Scientist: How does a nanobody grip a surface that mixes greasy side chains with charged ones? This site has leucines, methionine and phenylalanine on its strands, while its helices carry arginines, lysines and a glutamate.

The target is a DUF4258 domain-containing protein from Candidatus Woesearchaeota: MSLRDKILGSEHVRERMEQRNISEKDIDAALNGEEISLDNGSTLRVGEVGDRHPSVVGDDITDYTVFNMTHKELVRYKRKHGAK

The starting nanobody is: EVQLVESGGGLVEAGGSLRLSCVASGLTRSILYMAWFRQVPGQEREFVSHINLYIGLTYYADSVKGRFTISRDNAKNAMYLQMNELKPDDTAVYYCAAAPQSSDDSGKPESWDFWGQGTQVTVSS

This is the structural model for those sequences.
């Protein structure tokens, strides 16, 4: 089962997609995007669709979630964690 | 529906410290951000700090940077505000807030969907 199939098969993820206006195309953009390791061991995958940054967060242990990261938030995250 | 309950407020002398807690219940998996706001009677609620619960990114009002630290414990559905070097100007009712999605204007109270009832912090001279 691919990561894409796991994510898009999740009822929780589907609910967040509807709530947050995130399409399957947005999920594909995130999965093909930049992969960032988070401090808690999860992985953040960030796409770019126009001025939006559809994002997927999770790992094999916890459920995945999806949201739109703002450009300002992404820049701030990279500055805080990338400049070390 | 999400319910938020604050605790940890009280009376403290200037220069002292307090730690506030906010515990979320209900549909907590729908929450993406949590925040602290504060309010002095007769004034609008003032942004203090927020955190993205999933990536851990924090943001602070200039007036509290370096003195206050926001953190979260997702296992307990809890958020904390460690307040150090407290000043009389920090006296206010502190509110926990939560939102299910991002906003370009997180400093405004109307960008937040769920609110606690507040906890009083009083800093004496």
């Amino acid at each position: 089962m691919s990561l894409r199939d796991k994510i898009l098969g999740s009822e929780h993820v589907r609910e967040r997609m509807e709530q947050r206006n995130i399409s399957e195309k947005d999920i594909d953009a995130a999965l093909n995007g930049e992969e960032i390791s988070l401090d808690n061991g999860s992985t953040l995958r960030v796409g770019e669709v126009g001025d939006r940054h559809p994002s997927v967060v999770g790992d094999d242990i916890t459920d995945y979630t999806v949201f739109n990261m703002t450009h300002k938030e992404l820049v701030r995250y990279k500055r805080k964690h990338g400049a070390k | 529906e999400v319910q938020l309950v604050e605790s940890g407020g009280g009376l403290v002398e200037a220069g002292g410290s307090l730690r506030l807690s906010c515990v979320a219940s209900g549909l907590t998996r729908s929450i993406l951000y949590m925040a602290w706001f504060r309010q002095v009677p007769g004034q609008e609620r003032e942004f203090v700090s927020h955190i993205n619960l999933y990536i851990g990114l924090t943001y602070y009002a200039d007036s509290v940077k370096g003195r206050f630290t926001i953190s979260r414990d997702n296992a307990k559905n809890a958020m904390y505000l460690q307040m150090n070097e407290l000043k009389p100007d920090d006296t206010a009712v502190y509110y926990c807030a939560a939102a299910p999605q991002s906003s370009d204007d997180s400093g405004k109270p109307e960008s937040w969907d769920f609110w606690g009832q507040g906890t009083q912090v009083t800093v004496s001279s």

Colleague: It has to suit both kinds of chemistry. All structures and effects here are computed, not measured. Numbering runs sequentially along each chain, not by an antibody scheme. Mutations are always in the binder, and each design is compared with the template, the best so far.

Scientist: Is Arg29Asp+Pro100Tyr favourable for binding?

Colleague: It looks neutral in the prediction, so the template stays. In CDR1, Arg29 hydrogen-bonds and packs with target His12 and forms a salt bridge with Asp63, whereas aspartate only grazes His12 and Arg16. In CDR3, Tyr100 keeps proline's backbone hydrogen bond to target Arg20 and adds packing on Gln19. Loss and gain may cancel, or both may matter little.

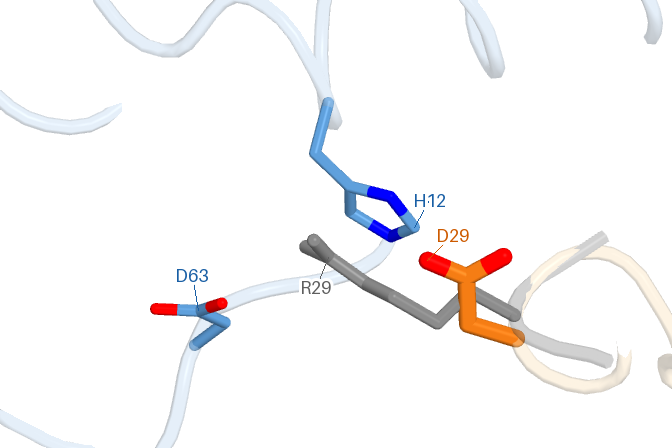
Arg29Asp near target His12 and Asp63, with the old side chain gray, the new one orange and target residues blue. Here and below, any dashes link polar atoms that lie close in one sampled model; only those that persist from model to model count as bonds in the text.

Scientist: Does Ile55Val improve recognition of the target?

Colleague: No, predicted recognition worsens sharply. Ile55 in CDR2 nestles against target Leu38, Leu44, Glu73 and Tyr77. With valine, no reliable pose emerges. It is only one carbon smaller, which suggests this largely hydrophobic pocket needs precise filling.

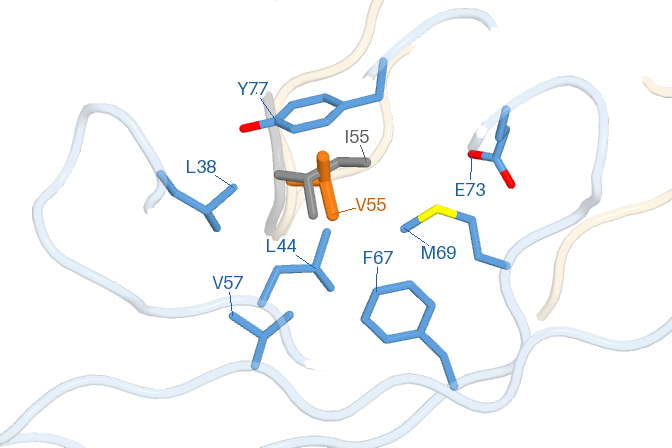
Ile55Val amid target Leu38, Leu44, Val57, Phe67, Met69, Glu73 and Tyr77.

Scientist: What's the binding outcome of Gln101Arg?

Colleague: No meaningful shift is predicted, and the template stands. Both side chains at this CDR3 position merely brush target Gln19 and Arg20, so the added charge probably has little to act on.

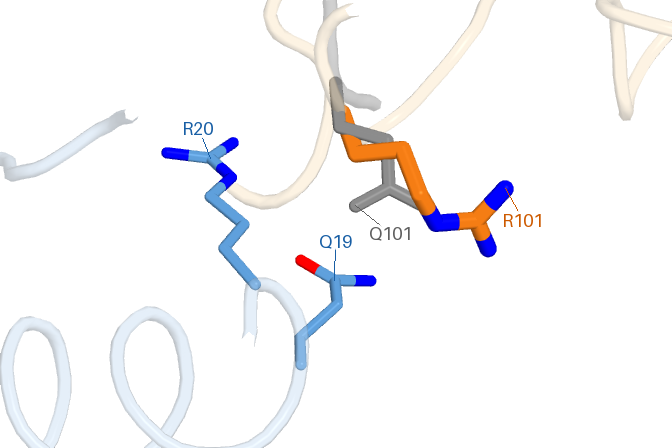
Gln101Arg beside target Gln19 and Arg20.

Scientist: Does Leu57Phe+Tyr59Ala leave binding better or worse?

Colleague: Modelled binding is about equal, so neither is kept. In CDR2, Leu57 rests on target Glu73, Arg76 and Tyr77; phenylalanine keeps Glu73 and Tyr77. Ala59 gives up most of tyrosine's packing on Arg76, and binder Ile55 trades Tyr77 for Phe67. The ring at 59 seems dispensable, at least in this pairing.

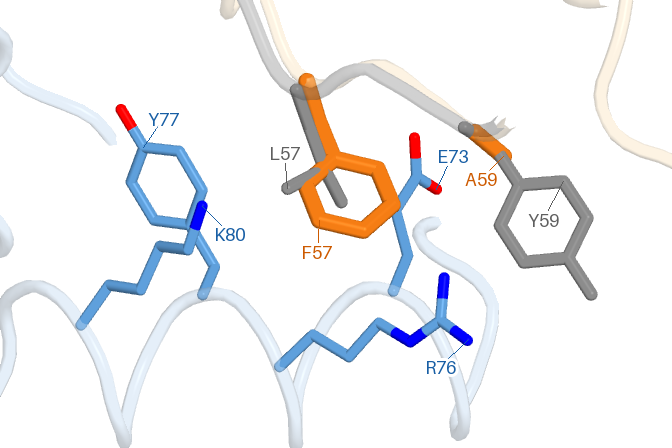
Leu57Phe+Tyr59Ala near target Glu73, Arg76, Tyr77 and Lys80.

Scientist: Would Tyr54Gly+Ile55Ala be favourable?

Colleague: Strongly unfavourable, by prediction. Tyr54 in CDR2 lies on target Thr65, next to the pocket holding Ile55. With both side chains stripped back, the binder has no dependable placement. Lost hydrophobic contact is a likely cause, though the two shares can't be separated.

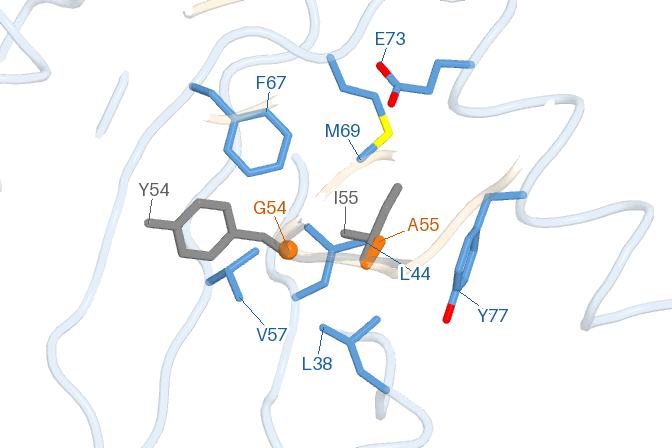
Tyr54Gly+Ile55Ala laid onto the template's pose, near target Leu38, Leu44, Phe67 and Tyr77.

Scientist: Is recognition improved by Ile55Val+Asp104Glu?

Colleague: No, it is predicted to be far worse. Asp104 in CDR3 only skims target Thr70, and the variant's pose is too uncertain to read. Valine at 55 does similar damage alone, so all we learn about glutamate is that it offers no rescue.

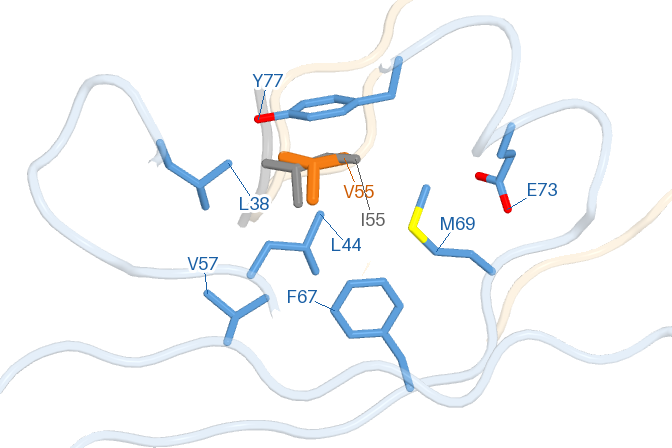
Ile55Val among target Leu38, Leu44, Met69 and Tyr77.

Scientist: What comes of Tyr33Leu+Gln101Asn?

Colleague: A predicted improvement, and this becomes the template. Tyr33 in CDR1 packs and hydrogen-bonds with target Glu73, which leucine hardly reaches. Binder Asn52 also loses its hydrogen bond to Glu73, while Ser102 gains one. Asn101, like glutamine, stays at the fringe of target Gln19 and Arg20. Perhaps Glu73 is better served from CDR3, but neither mutation can claim the gain alone.

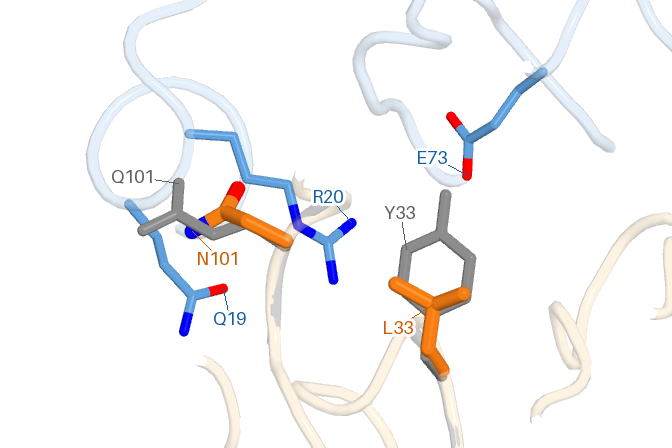
Tyr33Leu+Gln101Asn with target Gln19, Arg20 and Glu73.

Scientist: Is binding better or worse with Arg29Lys+Ile55Leu?

Colleague: Much worse, as modelled, with no trustworthy pose. In the template, Arg29 meets target His12 and Asp63, and Ile55 fits against Leu38, Leu44, Met69 and Tyr77. Lysine keeps the charge and leucine the volume. Since a design with aspartate at 29 holds up, I suspect leucine's different branching, although it isn't isolated.

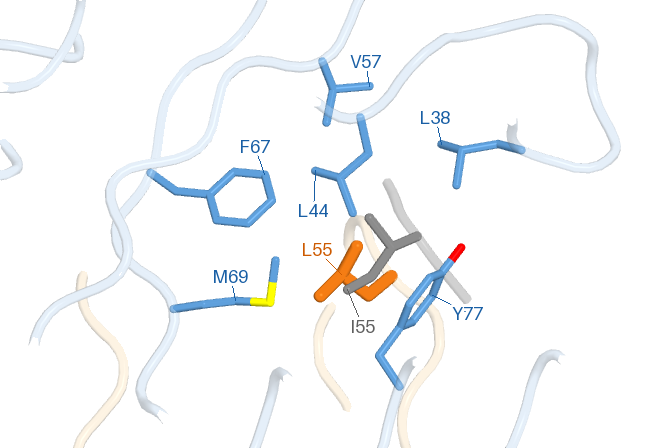
Ile55Leu surrounded by target Leu38, Leu44, Val57, Phe67, Met69 and Tyr77.

Scientist: Is Tyr59Gln favourable or unfavourable?

Colleague: Favourable in the prediction, and it joins the template. Both residues lie against target Arg76, so the contacts don't explain the gain. A flexible polar amide may simply suit that charged neighbour.

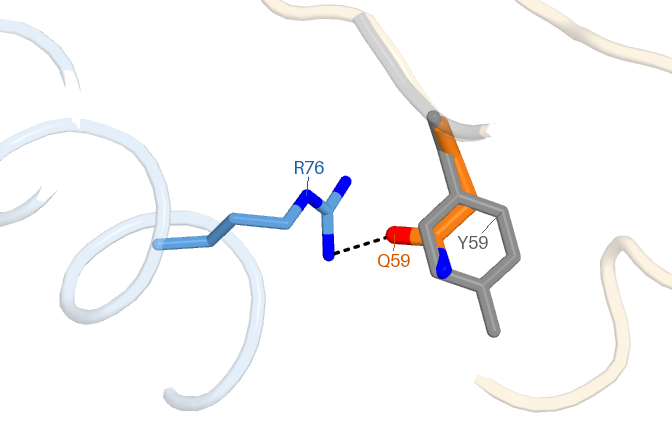
Tyr59Gln beside target Arg76.

Scientist: Does Thr58Asp+Ser106Leu confer better recognition?

Colleague: Yes, predicted recognition improves, and both carry forward. Thr58 in CDR2 hydrogen-bonds to target Lys80; aspartate makes a backbone hydrogen bond and a salt bridge with it. In CDR3, Ser106 has no stable contact, and leucine just reaches target Glu73. Charge pairing is the more obvious explanation, but leucine may contribute.

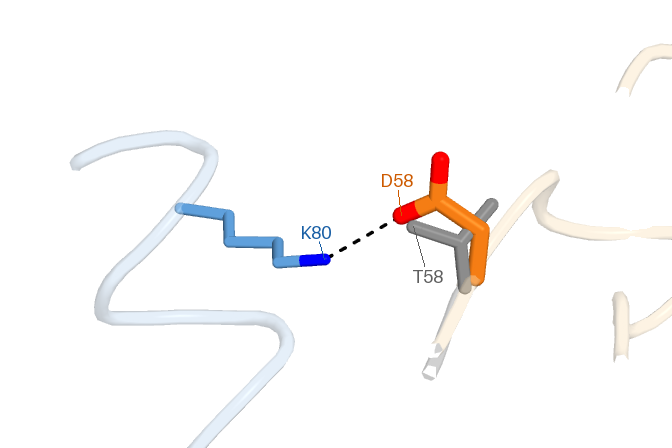
Thr58Asp beside target Lys80.

Scientist: What's the outcome of Tyr54Phe+Asn101Asp?

Colleague: A reduction in predicted binding, so we keep the template. Tyr54 now covers target Thr65 and Phe67, while phenylalanine holds only Thr65. Asp101 packs on target Arg20 as asparagine now does, without forming a salt bridge, and binder Pro100 loses the template's contact with Gln19. Either mutation could be responsible.

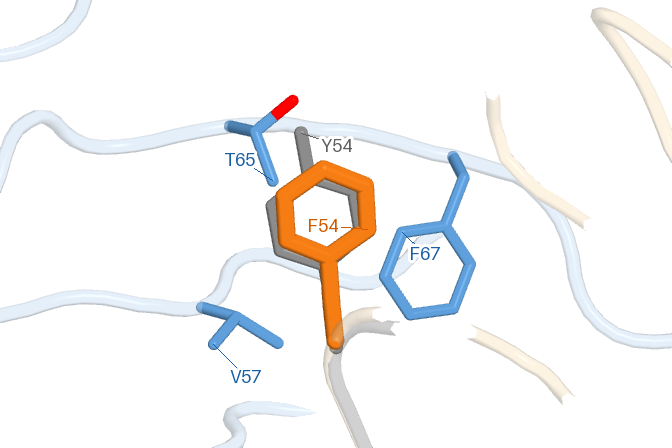
Tyr54Phe near target Val57, Thr65 and Phe67.

Scientist: Better or worse with Pro100Leu?

Colleague: Neither; computed binding is about equal, and proline stays. Leucine preserves the packing on target Gln19 and the backbone hydrogen bond to Arg20. That bond needs no particular side chain, which could explain why tyrosine is accommodated too.

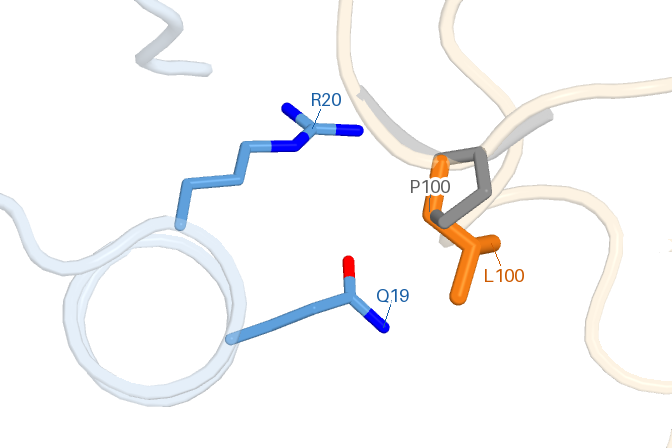
Pro100Leu beside target Gln19 and Arg20.

Scientist: Does Ser30Asn favour binding?

Colleague: It is predicted to be unfavourable. Asparagine keeps this CDR1 residue's backbone hydrogen bond to target Arg20 and adds a hydrogen bond to Arg16, but binder Pro100 comes off Gln19. The larger side chain may nudge the loops out of place, outweighing the extra bond.

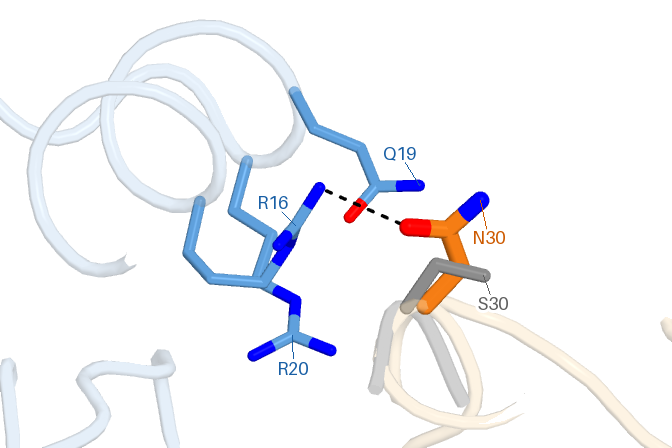
Ser30Asn near target Arg16, Gln19 and Arg20.

Scientist: Does Thr28Val improve recognition?

Colleague: No, modelled recognition is unaffected, so threonine remains. Neither residue at this CDR1 position makes lasting contact with the target, and swapping a hydroxyl for a methyl preserves the shape.

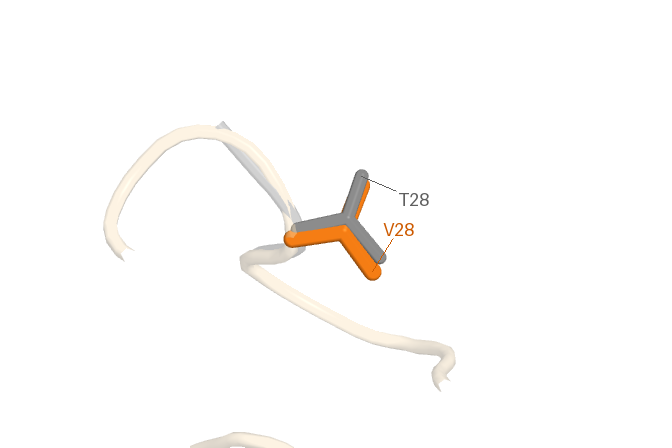
Thr28Val, with no target residue close enough to be drawn.

Scientist: What happens to binding with Leu57Tyr+Asp104Glu?

Colleague: A large predicted reduction. Tyr57 keeps target Arg76 and Tyr77 but loses leucine's packing on Glu73. Asp104 hydrogen-bonds to target Thr70 in this template; the longer glutamate packs there without that bond. Binder Pro100 also leaves Gln19. Both mutations give something up, so either could matter.

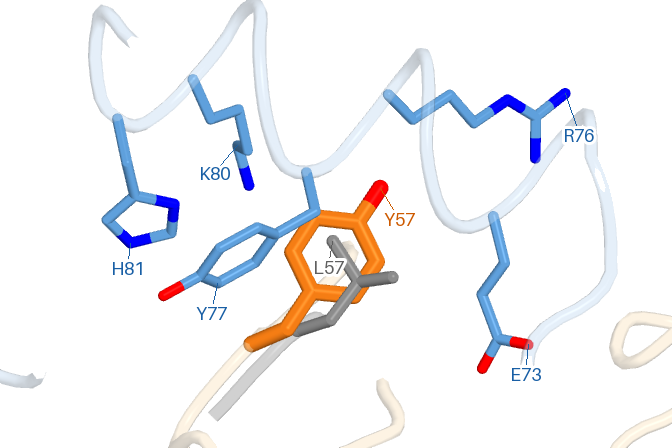
Leu57Tyr among target Glu73, Arg76, Tyr77, Lys80 and His81.

Scientist: Does Ile31Glu+Leu57Tyr bind better or worse?

Colleague: Far worse, according to the prediction. Glu31 in CDR1, like isoleucine, scarcely meets target Arg20, so no salt bridge forms. Tyr57 again loses target Glu73, and binder Gln59 slips off Arg76. Suspicion falls on the shared tyrosine.

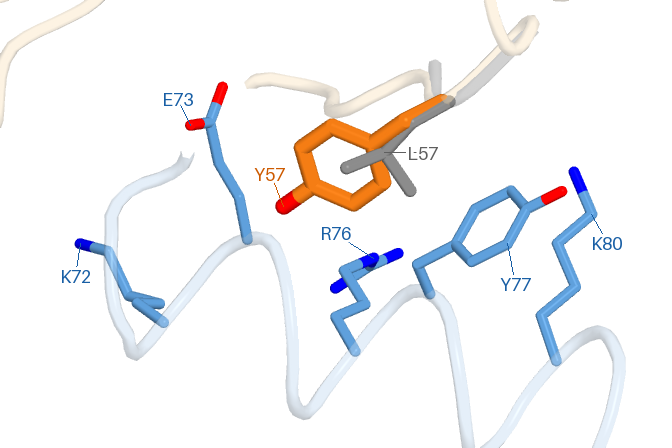
Leu57Tyr near target Lys72, Glu73, Arg76, Tyr77 and Lys80.

Scientist: Is Arg29Gln+Leu32Ile favourable?

Colleague: Strongly unfavourable, as computed. Gln29 still packs on target His12 but lacks arginine's hydrogen bond. Ile32 in CDR1 retains leucine's contact with target Phe67, while binder Pro100 loses Gln19. The design with Asp29 gives up that same hydrogen bond without an overall penalty, so altered branching at 32 may matter, but the contacts don't settle it.

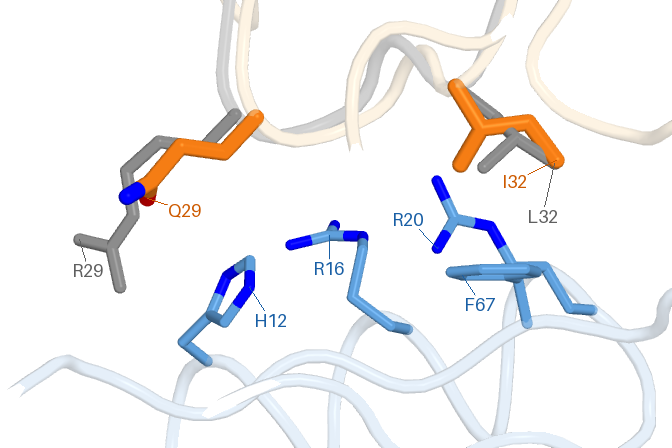
Arg29Gln+Leu32Ile with target His12, Arg16, Arg20 and Phe67.

Scientist: Is the target recognised better with Leu57Tyr+Pro100Leu?

Colleague: No, predicted recognition falls steeply. Leu100 keeps proline's contacts with target Gln19 and Arg20 and is neutral alone, which points to Tyr57, once more detached from Glu73. Phenylalanine keeps that contact and is tolerated in an earlier pairing, so the hydroxyl may be the trouble rather than the ring.

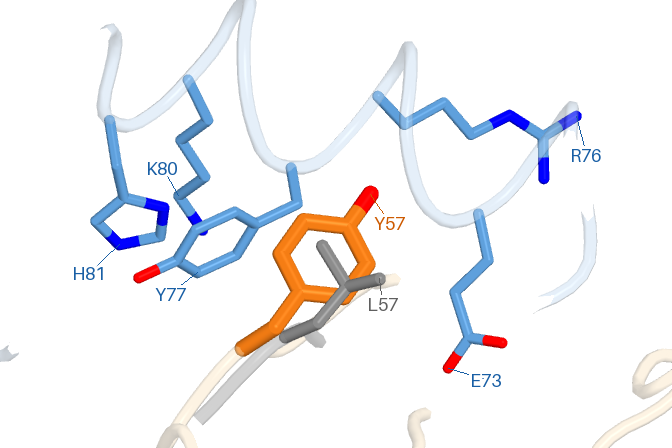
Leu57Tyr beside target Glu73, Arg76, Tyr77, Lys80 and His81.

Scientist: What's the binding outcome of Leu32Asn+Tyr54Pro?

Colleague: A large reduction is predicted. Leu32 packs on target Phe67, whereas polar asparagine only brushes Phe67, Arg20 and Asn68. Pro54 keeps Phe67 but loses Thr65. Binder Ile55 shifts from Leu38 toward Val57 and Phe67, Ser30 loses its bond to Arg20, and Pro100 leaves Gln19. Together the mutations appear to unseat the hydrophobic centre.

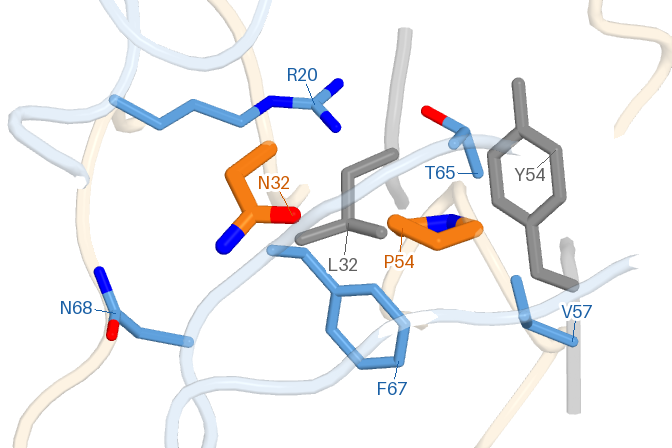
Leu32Asn+Tyr54Pro near target Arg20, Val57, Thr65, Phe67 and Asn68.

Scientist: Which design comes out best overall?

Colleague: The one carrying Tyr33Leu+Thr58Asp+Tyr59Gln+Gln101Asn+Ser106Leu. It is predicted to bind far better than the start, with a confidently modelled interface.

Its sequence is: EVQLVESGGGLVEAGGSLRLSCVASGLTRSILLMAWFRQVPGQEREFVSHINLYIGLDQYADSVKGRFTISRDNAKNAMYLQMNELKPDDTAVYYCAAAPNSSDDLGKPESWDFWGQGTQVTVSS

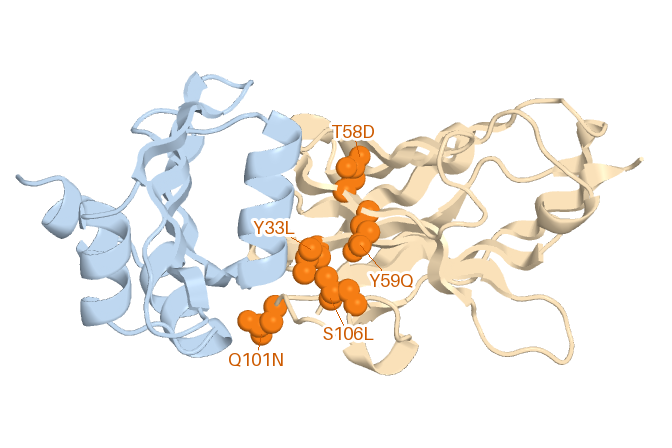
The final complex, with the target pale blue, the binder pale orange and side chains that differ from the start as orange spheres.

Scientist: So what does this target want from a binder?

Colleague: The predictions favour a closely fitted hydrophobic centre. Binder Ile55 sits against target Leu38, Leu44, Met69 and Tyr77, supported by Leu32 on Phe67, Tyr54 on Thr65 and Phe67, and Leu57 on Glu73, Arg76 and Tyr77.

Around that centre they favour polar partners: binder Asp58 for target Lys80, Gln59 for Arg76, Ser102 for Glu73, Asp104 for Thr70 and Arg29 for His12, with backbone bonds from positions 30 and 100 to Arg20. Leu33, Asn101 and Leu106 belong to the best design, but each arrives with a partner mutation. Positions 28 and 100 look tolerant.

They argue against shrinking or reshaping Ile55, tyrosine at 57 and asparagine at 30, and for caution at 32 and 54. An added hydrogen bond or a conservative swap is no guarantee of better predicted binding here.